A phenylalanine near the very end of the target chain lies where all three loops of our starting nanobody meet. The target is a TLDc domain-containing protein from Paramecium, and the site combines largely hydrophobic strands with more polar loops. Every structure and every shift in binding here comes from computation, not experiment.

Our target: MYLGSRDGLKAEYFWNKVNNKDNLLMVFKSKSGSIFGAYSPCKWDYSGSANKQDDTLSSFIFSQTHDQIYNLKENNKNQAIHCHINRGPSYGNYNDININGDFTDGYSELGCDYQFDRNNNKNYKTHLYGQEKPEIQECVIYQIQFN

Our starting nanobody: QVQLQESGGGLVQPGSSLRLSCAASGFTFSNFWMHWVRQAPGKGPEWVSIINHNGIRTNYATSVKGRFSISRDNPSKTLYLQMNSLRPEDSAVYYCARFTPLSLILSGGVVDSKYRGQGTQVTVSS

In silico complex, binder last:
Amino acid sequence: MYLGSRDGLKAEYFWNKVNNKDNLLMVFKSKSGSIFGAYSPCKWDYSGSANKQDDTLSSFIFSQTHDQIYNLKENNKNQAIHCHINRGPSYGNYNDININGDFTDGYSELGCDYQFDRNNNKNYKTHLYGQEKPEIQECVIYQIQFN
Amino acid sequence: QVQLQESGGGLVQPGSSLRLSCAASGFTFSNFWMHWVRQAPGKGPEWVSIINHNGIRTNYATSVKGRFSISRDNPSKTLYLQMNSLRPEDSAVYYCARFTPLSLILSGGVVDSKYRGQGTQVTVSS
């Protein structure tokens, strides 16, 4: 449904495709070459409450580069995704994945709302992107069908 | 390392039922979604069913929906597939697989062999 190189790596083009859609799988490639992404059953809706709740705890972040999955924390189900029209895709309360509207700036503090062992992995700010800034080269978004 | 062992296949008549089991080890079973794929002779792999890590969410290929039921028991690290009203076209080797995120979009059921078991043969006589 969305391909960043085709549709444009910018909040305007992202939201034109994504707003009011649920069950989205997002896959990103950063400038470092890292491949990562996330899934949430939540509806992406910039006009409602910014934080979206996932009662099924099915939301997760993943790193294909590290072959790891980071499930939404049970106590943080009300912060699965964060929606703001001027920003890119965000997971958690703008902490775990934070991508700005130009898809170049942002940050990641993996482990806030999604499971990540920060005590044994001091590199939590660079783990997903392979660098501190997202600098997204490609973004592919799929809408997944579930019963 | 990921270890998955399927069992419960066999030779049955059309309309019969079978229950497949998959014993998992080498990873934290309760953290991962699981799925079943199957491959018939001379055909490509086919995705059959998926279940999320806590068992709340499931989905099925249209060819099996209403006849097959996926379930899991996290304490015993076991995945199940209940197959009812079996048809000759269900004949295949059935593989248990640990979820990878991109498998959500793969309708063909391609799974890296390091994330699946050796398979169990199901044969429904024509």

Numbering runs sequentially along each chain, without an antibody scheme. That phenylalanine is the target's Phe146, met by the binder's Trp33 in CDR1, Arg57 and Asn59 in CDR2, and Leu104 in CDR3. We build each candidate on the best so far, the working design, and compare the two.

## Positions 53 and 101

Does changing the binder's His53 to Thr and Pro101 to Trp improve on the start? Yes, predicted binding improves.

Pro101 rests against the target's Phe60, Phe62 and Ile69. Tryptophan keeps Phe62, reaches Val27 and Gln64, and hydrogen-bonds to that glutamine. Its broad ring with a polar NH plausibly suits a greasy patch with a polar edge. Thr53 only grazes the target's Asn71, where histidine lies snugly. We cannot divide the credit, and both replacements enter the working design.

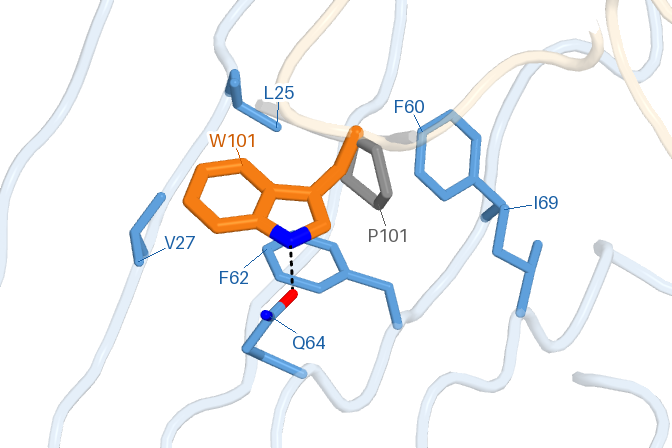
Pro101 to Trp, with the old side chain gray, the new one orange, and target residues including Val27, Phe62 and Gln64 blue. Here and below, any dashes link polar atoms that lie close in one sampled model; only those that persist from model to model count as bonds in the text.

## Positions 101 and 104

Do Trp101 to Met and Leu104 to Ile make a better fit? No, modelled binding worsens greatly.

In the working design, Leu104 nestles among the target's Leu25, Tyr39, Phe60, Ile144 and Phe146. Isoleucine branches closer to the backbone, while methionine lacks tryptophan's ring and NH. Either could spoil the fit, but this candidate has no reliable placement to inspect.

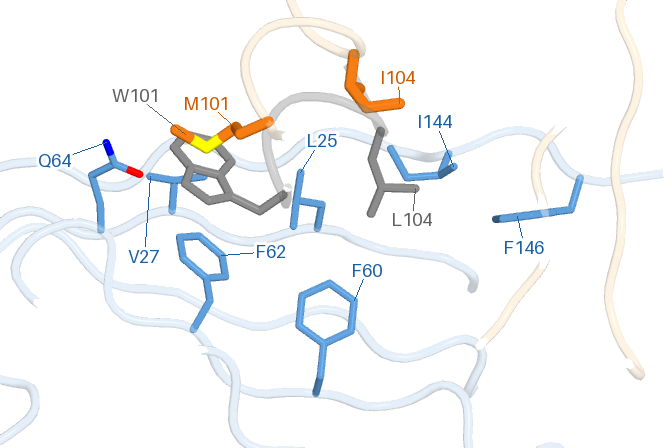
Trp101 to Met and Leu104 to Ile, overlaid on the earlier pose near the target's Leu25, Phe62 and Phe146.

## Positions 31 and 105

Your verdict on Asn31 to Asp with Ile105 to Leu: tighter, looser or the same? Far looser, by prediction.

The binder's Asn31 bonds through its backbone to the target's Asn71, and Ile105 leans on the target's Tyr142. The replacements look mild, though one adds a charge and the other moves a branch. With no trustworthy pose, the contacts cannot explain the loss.

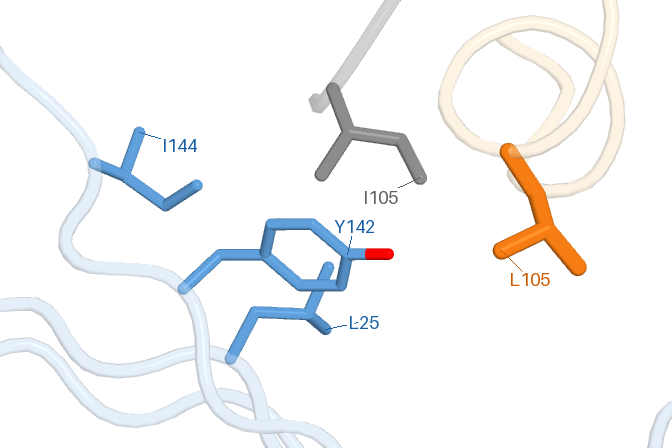
Ile105 to Leu, overlaid on the earlier pose beside the target's Leu25, Tyr142 and Ile144.

## Positions 31 and 57

Does the candidate with Asn31 to His and Arg57 to Ile hold on more tightly? Seemingly not; its computed grip loosens.

His31 preserves the backbone bond. Ile57 still touches the target's Thr56 and Phe146, but cannot make arginine's hydrogen bonds to Asn23 and Tyr39. The binder's Asn52 also loses its bonds to the target's Thr56 and Ser58, so a thinner polar network is a likely cause.

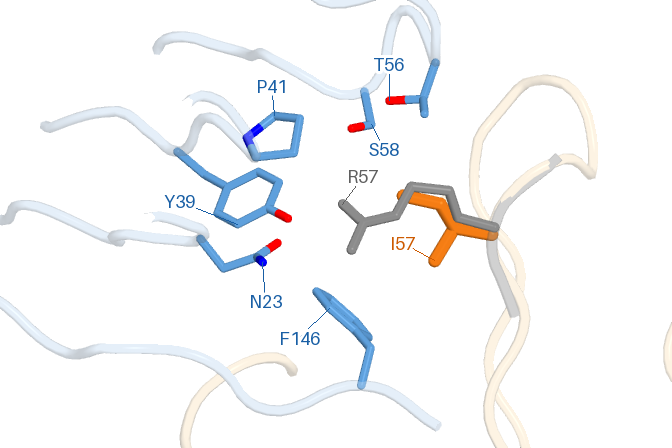
Arg57 to Ile among the target's Asn23, Tyr39, Thr56 and Phe146.

## Positions 52 and 105

Plainly, do Asn52 to Asp and Ile105 to Leu help or harm? They harm predicted binding severely.

Neither new residue keeps a steady contact, so Asn52's hydrogen bonds and Ile105's hold on the target's Tyr142 disappear. Elsewhere, gains such as a salt bridge from the binder's Arg98 to the target's Asp67 come with further losses. Leu105 now appears in two poor candidates, which makes it suspect, although it never comes alone.

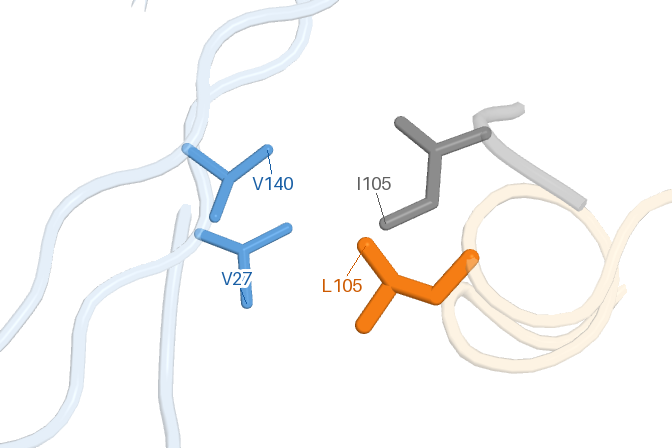
Ile105 to Leu near the target's Val27 and Val140, with the old binder overlaid on the new pose.

## Positions 57 and 104

Compared with the working design, is binding improved by Arg57 to Gly and Leu104 to Val? No, it is predicted to decline sharply.

No dependable pose emerges. Glycine removes the side chain that bonds to the target's Asn23 and Tyr39, and valine shortens the reach toward Ile144 and Phe146. Perhaps neighbouring supports weaken together.

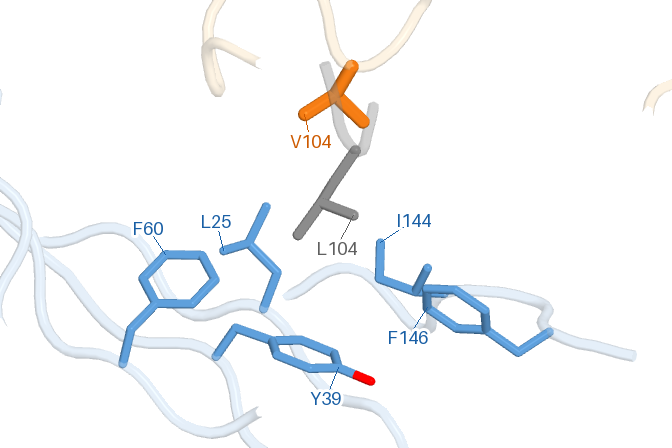
Leu104 to Val, overlaid on the earlier pose among the target's Leu25, Tyr39, Ile144 and Phe146.

## Positions 104 and 105

Do the surfaces match better with Leu104 to Val and Ile105 to Met? No, computed binding is much worse.

Of leucine's partners on the target, Val104 retains only Leu25. Met105 spreads over the target's Val27, Val140 and Tyr142, but the binder shifts and loses hydrogen bonds from its Asn31 and Asn52. Extra contact next door apparently cannot make up for a poorly filled hydrophobic patch.

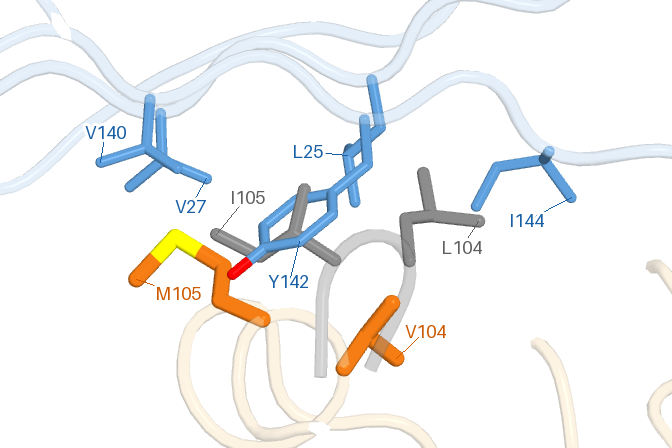
Leu104 to Val and Ile105 to Met near the target's Leu25, Val140 and Tyr142, with the old binder overlaid on the new pose.

## Positions 32 and 52

Tighter, looser or the same after Phe32 to Val and Asn52 to Tyr? Much looser, the prediction says.

Valine offers less surface than phenylalanine to the target's Ile69. Tyrosine brings a bulky ring where asparagine bonds to the target's Thr56 and Ser58, and may crowd that loop. These remain guesses, since the candidate cannot be placed with confidence.

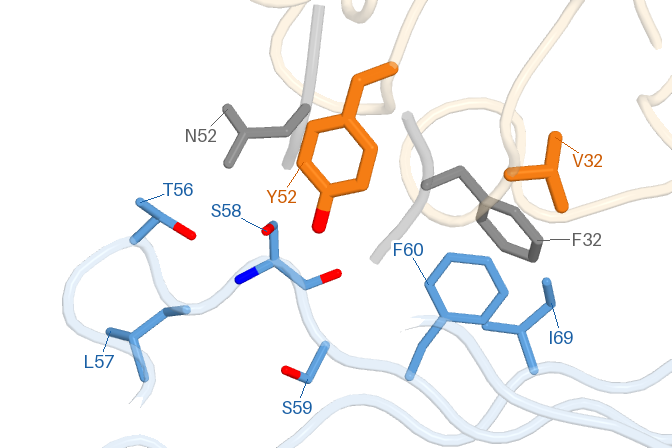
Asn52 to Tyr and Phe32 to Val beside the target's Thr56, Ser58 and Ile69.

## Positions 52 and 59

Do Asn52 to Val and Asn59 to His give a firmer hold? Seemingly yes; the modelled grip tightens.

Val52 trades hydrogen bonds for close contact with the target's Ser58, which now bonds to the binder's Arg57. That arginine leaves the target's Phe146, while His59 stays against it and gives up asparagine's bond to the target's Gln145 backbone. A compact residue by the loop and a ring by the phenylalanine may outweigh the lost bonds, though neither is tested alone. Both replacements join the working design.

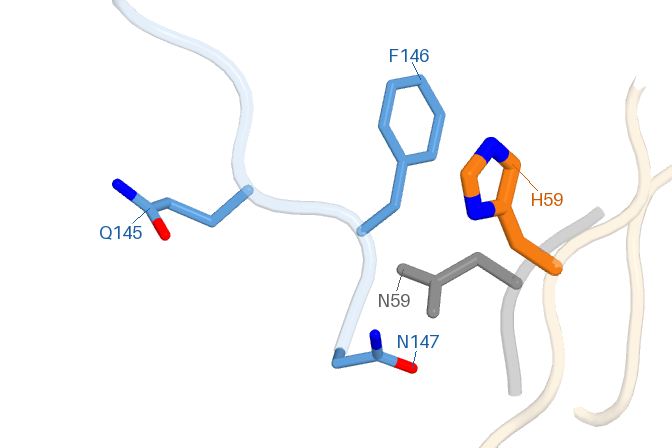
Asn59 to His beside the target's Gln145, Phe146 and Asn147.

## Positions 57 and 101

Is pairing Arg57 to Thr with Trp101 to Gly a help or a harm? A great harm to expected binding.

Arg57 now bonds to the target's Tyr39 and Ser58, and Trp101 covers its Val27, Phe60, Phe62 and Gln64. Threonine has less reach, and glycine would presumably leave that patch bare. We get no convincing pose to check.

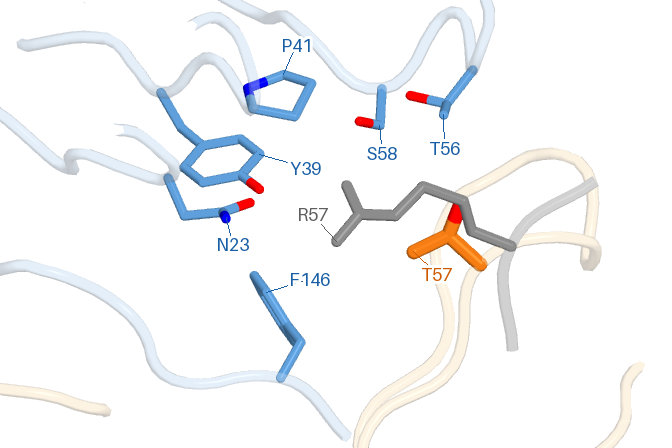
Arg57 to Thr among the target's Tyr39, Thr56 and Ser58.

## Positions 53 and 57

Can you tell me whether Thr53 to Val with Arg57 to Leu improves on the working design? No, predicted binding declines.

Position 53 hardly meets the target either way. Leu57 stays against the target's Thr56 but forfeits the bonds to Tyr39 and Ser58, and the binder's Asn54 loses its bond to the Thr56 backbone. As with isoleucine, a purely greasy side chain seems ill suited here.

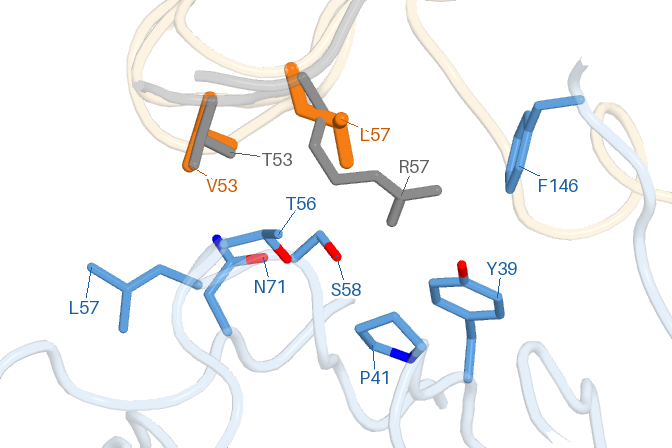
Arg57 to Leu and Thr53 to Val near the target's Tyr39, Thr56, Ser58 and Asn71.

## Back to 57 and 101

Does the fit improve with Arg57 to Thr and Trp101 to Val? No, computed binding is about unchanged, so the working design stays.

Thr57 finds a hydrogen bond to the target's Thr56 backbone, and Val101 lies against the target's Leu25, Phe60 and Phe62. This candidate differs from the earlier threonine and glycine pair only at 101, so valine accounts for its large advantage over that pair, probably by covering the phenylalanines. Neither arginine nor tryptophan appears indispensable.

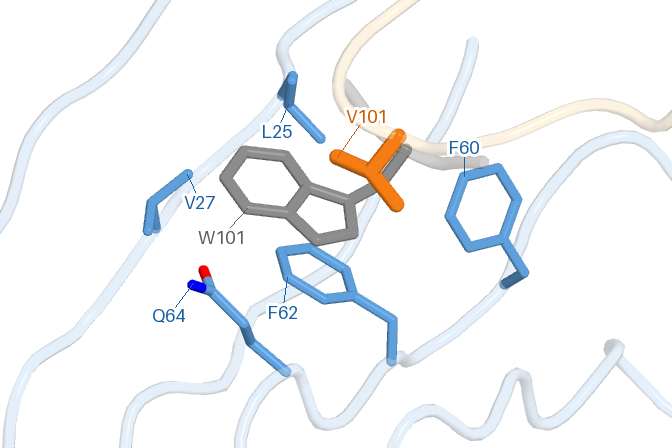
Trp101 to Val beside the target's Leu25, Phe60 and Phe62.

## Another pairing at 57 and 101

What is your verdict on Arg57 to Asn with Trp101 to Pro: tighter, looser or the same? Far looser in the model.

The binder sits differently. Pro101 touches the target's Val27, Phe62 and Gln64 but misses Phe60, and Asn57 leaves arginine's partners to brush the target's Asp67, Gln68 and Ile69. Proline does reach Phe60 in the starting design, so we should hesitate to blame it alone.

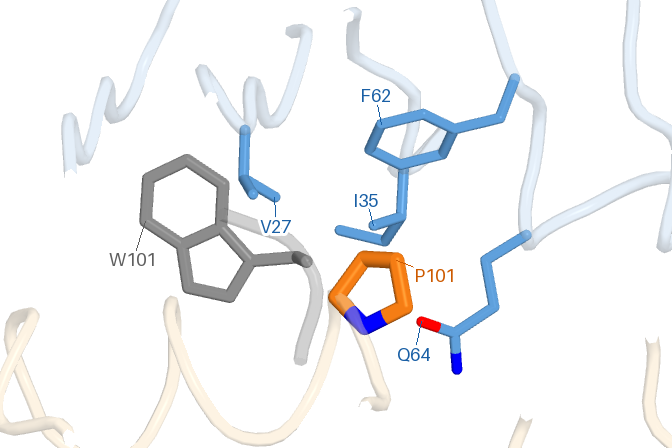
Trp101 to Pro near the target's Val27, Phe62 and Gln64, with the old binder overlaid on the new pose.

## Positions 57 and 115

Does the binder cling more tightly with Arg57 to Pro and Tyr115 to His? Seemingly not; its predicted grip slackens greatly.

Proline constrains the backbone and cannot supply arginine's hydrogen bonds. Histidine may be too short to reproduce tyrosine's bond to the target's Asp67. The pose is too uncertain to tell which matters.

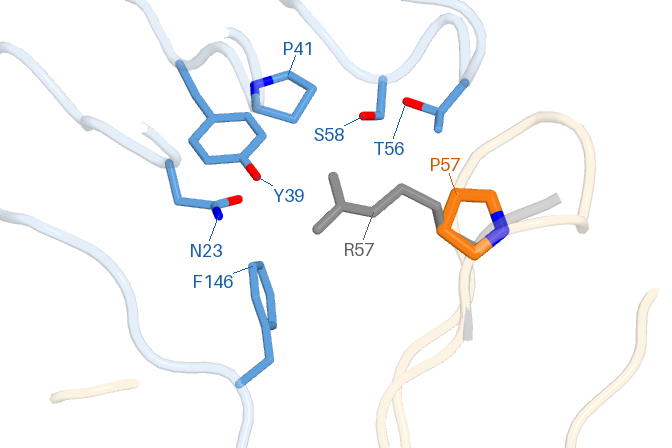
Arg57 to Pro, overlaid on the earlier pose near the target's Tyr39, Thr56 and Ser58.

## Positions 56 and 57

Simply put, do Ile56 to Leu and Arg57 to Phe help or harm? They harm modelled binding.

Both original residues rest on the target's Thr56. The candidate takes a different pose, in which Leu56 has no lasting partner and Phe57 lies against the target's Gln68 and Ile69. Losing polar bonds at 57 may help release CDR2 from its usual place.

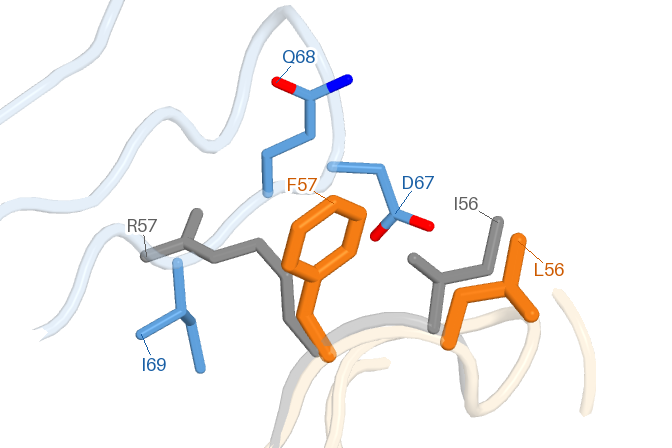
Arg57 to Phe and Ile56 to Leu with the target's Asp67, Gln68 and Ile69, the old binder overlaid on the new pose.

## Positions 32 and 104

Against the working design, do Phe32 to Met and Leu104 to Phe improve binding? No, the prediction is a steep decline.

Met32 keeps contact with the target's Ile69. Phe104 retains the target's Leu25 and Ile144 and gains Tyr142, but loses Tyr39 and Phe146. The binder's Val52, Asn54 and Ile56 also lose contacts. The larger ring may fit poorly, though methionine could share the blame.

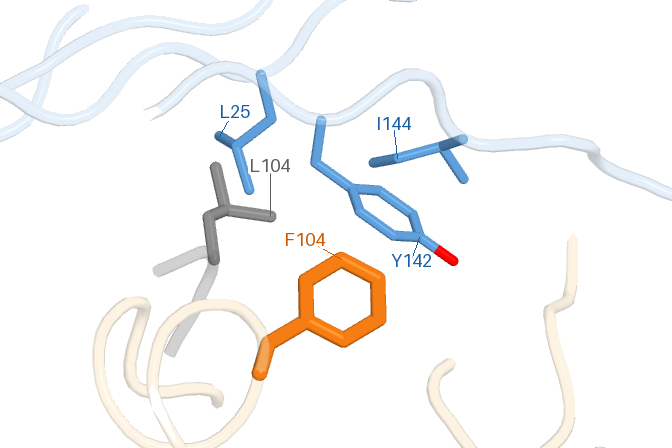
Leu104 to Phe near the target's Leu25, Tyr142 and Ile144, with the old binder overlaid on the new pose.

## What does this target want?

The best design carries His53 to Thr, Pro101 to Trp, Asn52 to Val and Asn59 to His. It is predicted to bind better than the start, with moderate confidence in its interface.

Its sequence: QVQLQESGGGLVQPGSSLRLSCAASGFTFSNFWMHWVRQAPGKGPEWVSIIVTNGIRTHYATSVKGRFSISRDNPSKTLYLQMNSLRPEDSAVYYCARFTWLSLILSGGVVDSKYRGQGTQVTVSS

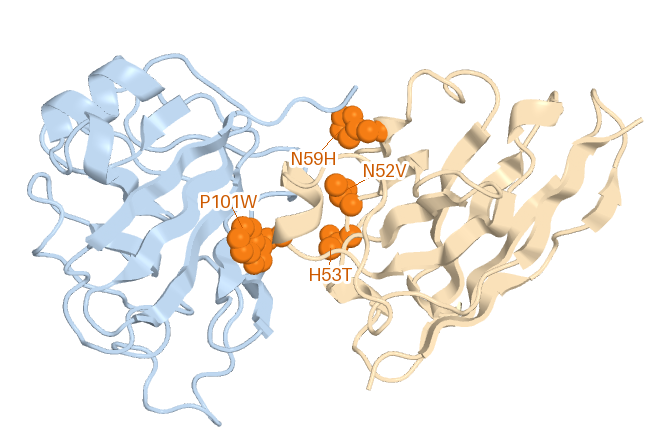
The final complex, with the target pale blue, the binder pale orange and the side chains that differ from the start as orange spheres.

The predictions favor hydrophobic cover for the target's strands. At binder position 101, that means tryptophan over the target's Phe60 and Phe62, or valine when paired with Thr57. They favor keeping Leu104 and Ile105, since every candidate altering either fares far worse, albeit always with a second replacement. The binder's Phe32, Trp33 and Phe99 add aromatic contact, though the last two are never varied.

Toward the loops, they favor compact Val52 together with His59 against the target's Phe146, and a side chain at 57 that can hydrogen-bond, such as arginine. The binder's Asn31, Asn54 and Tyr115 supply further polar links. They argue against glycine at 101, nonpolar residues at 57 and, less certainly, bulk or negative charge at 52. They also warn against assuming that one hydrophobic shape can stand in for another at 104 and 105.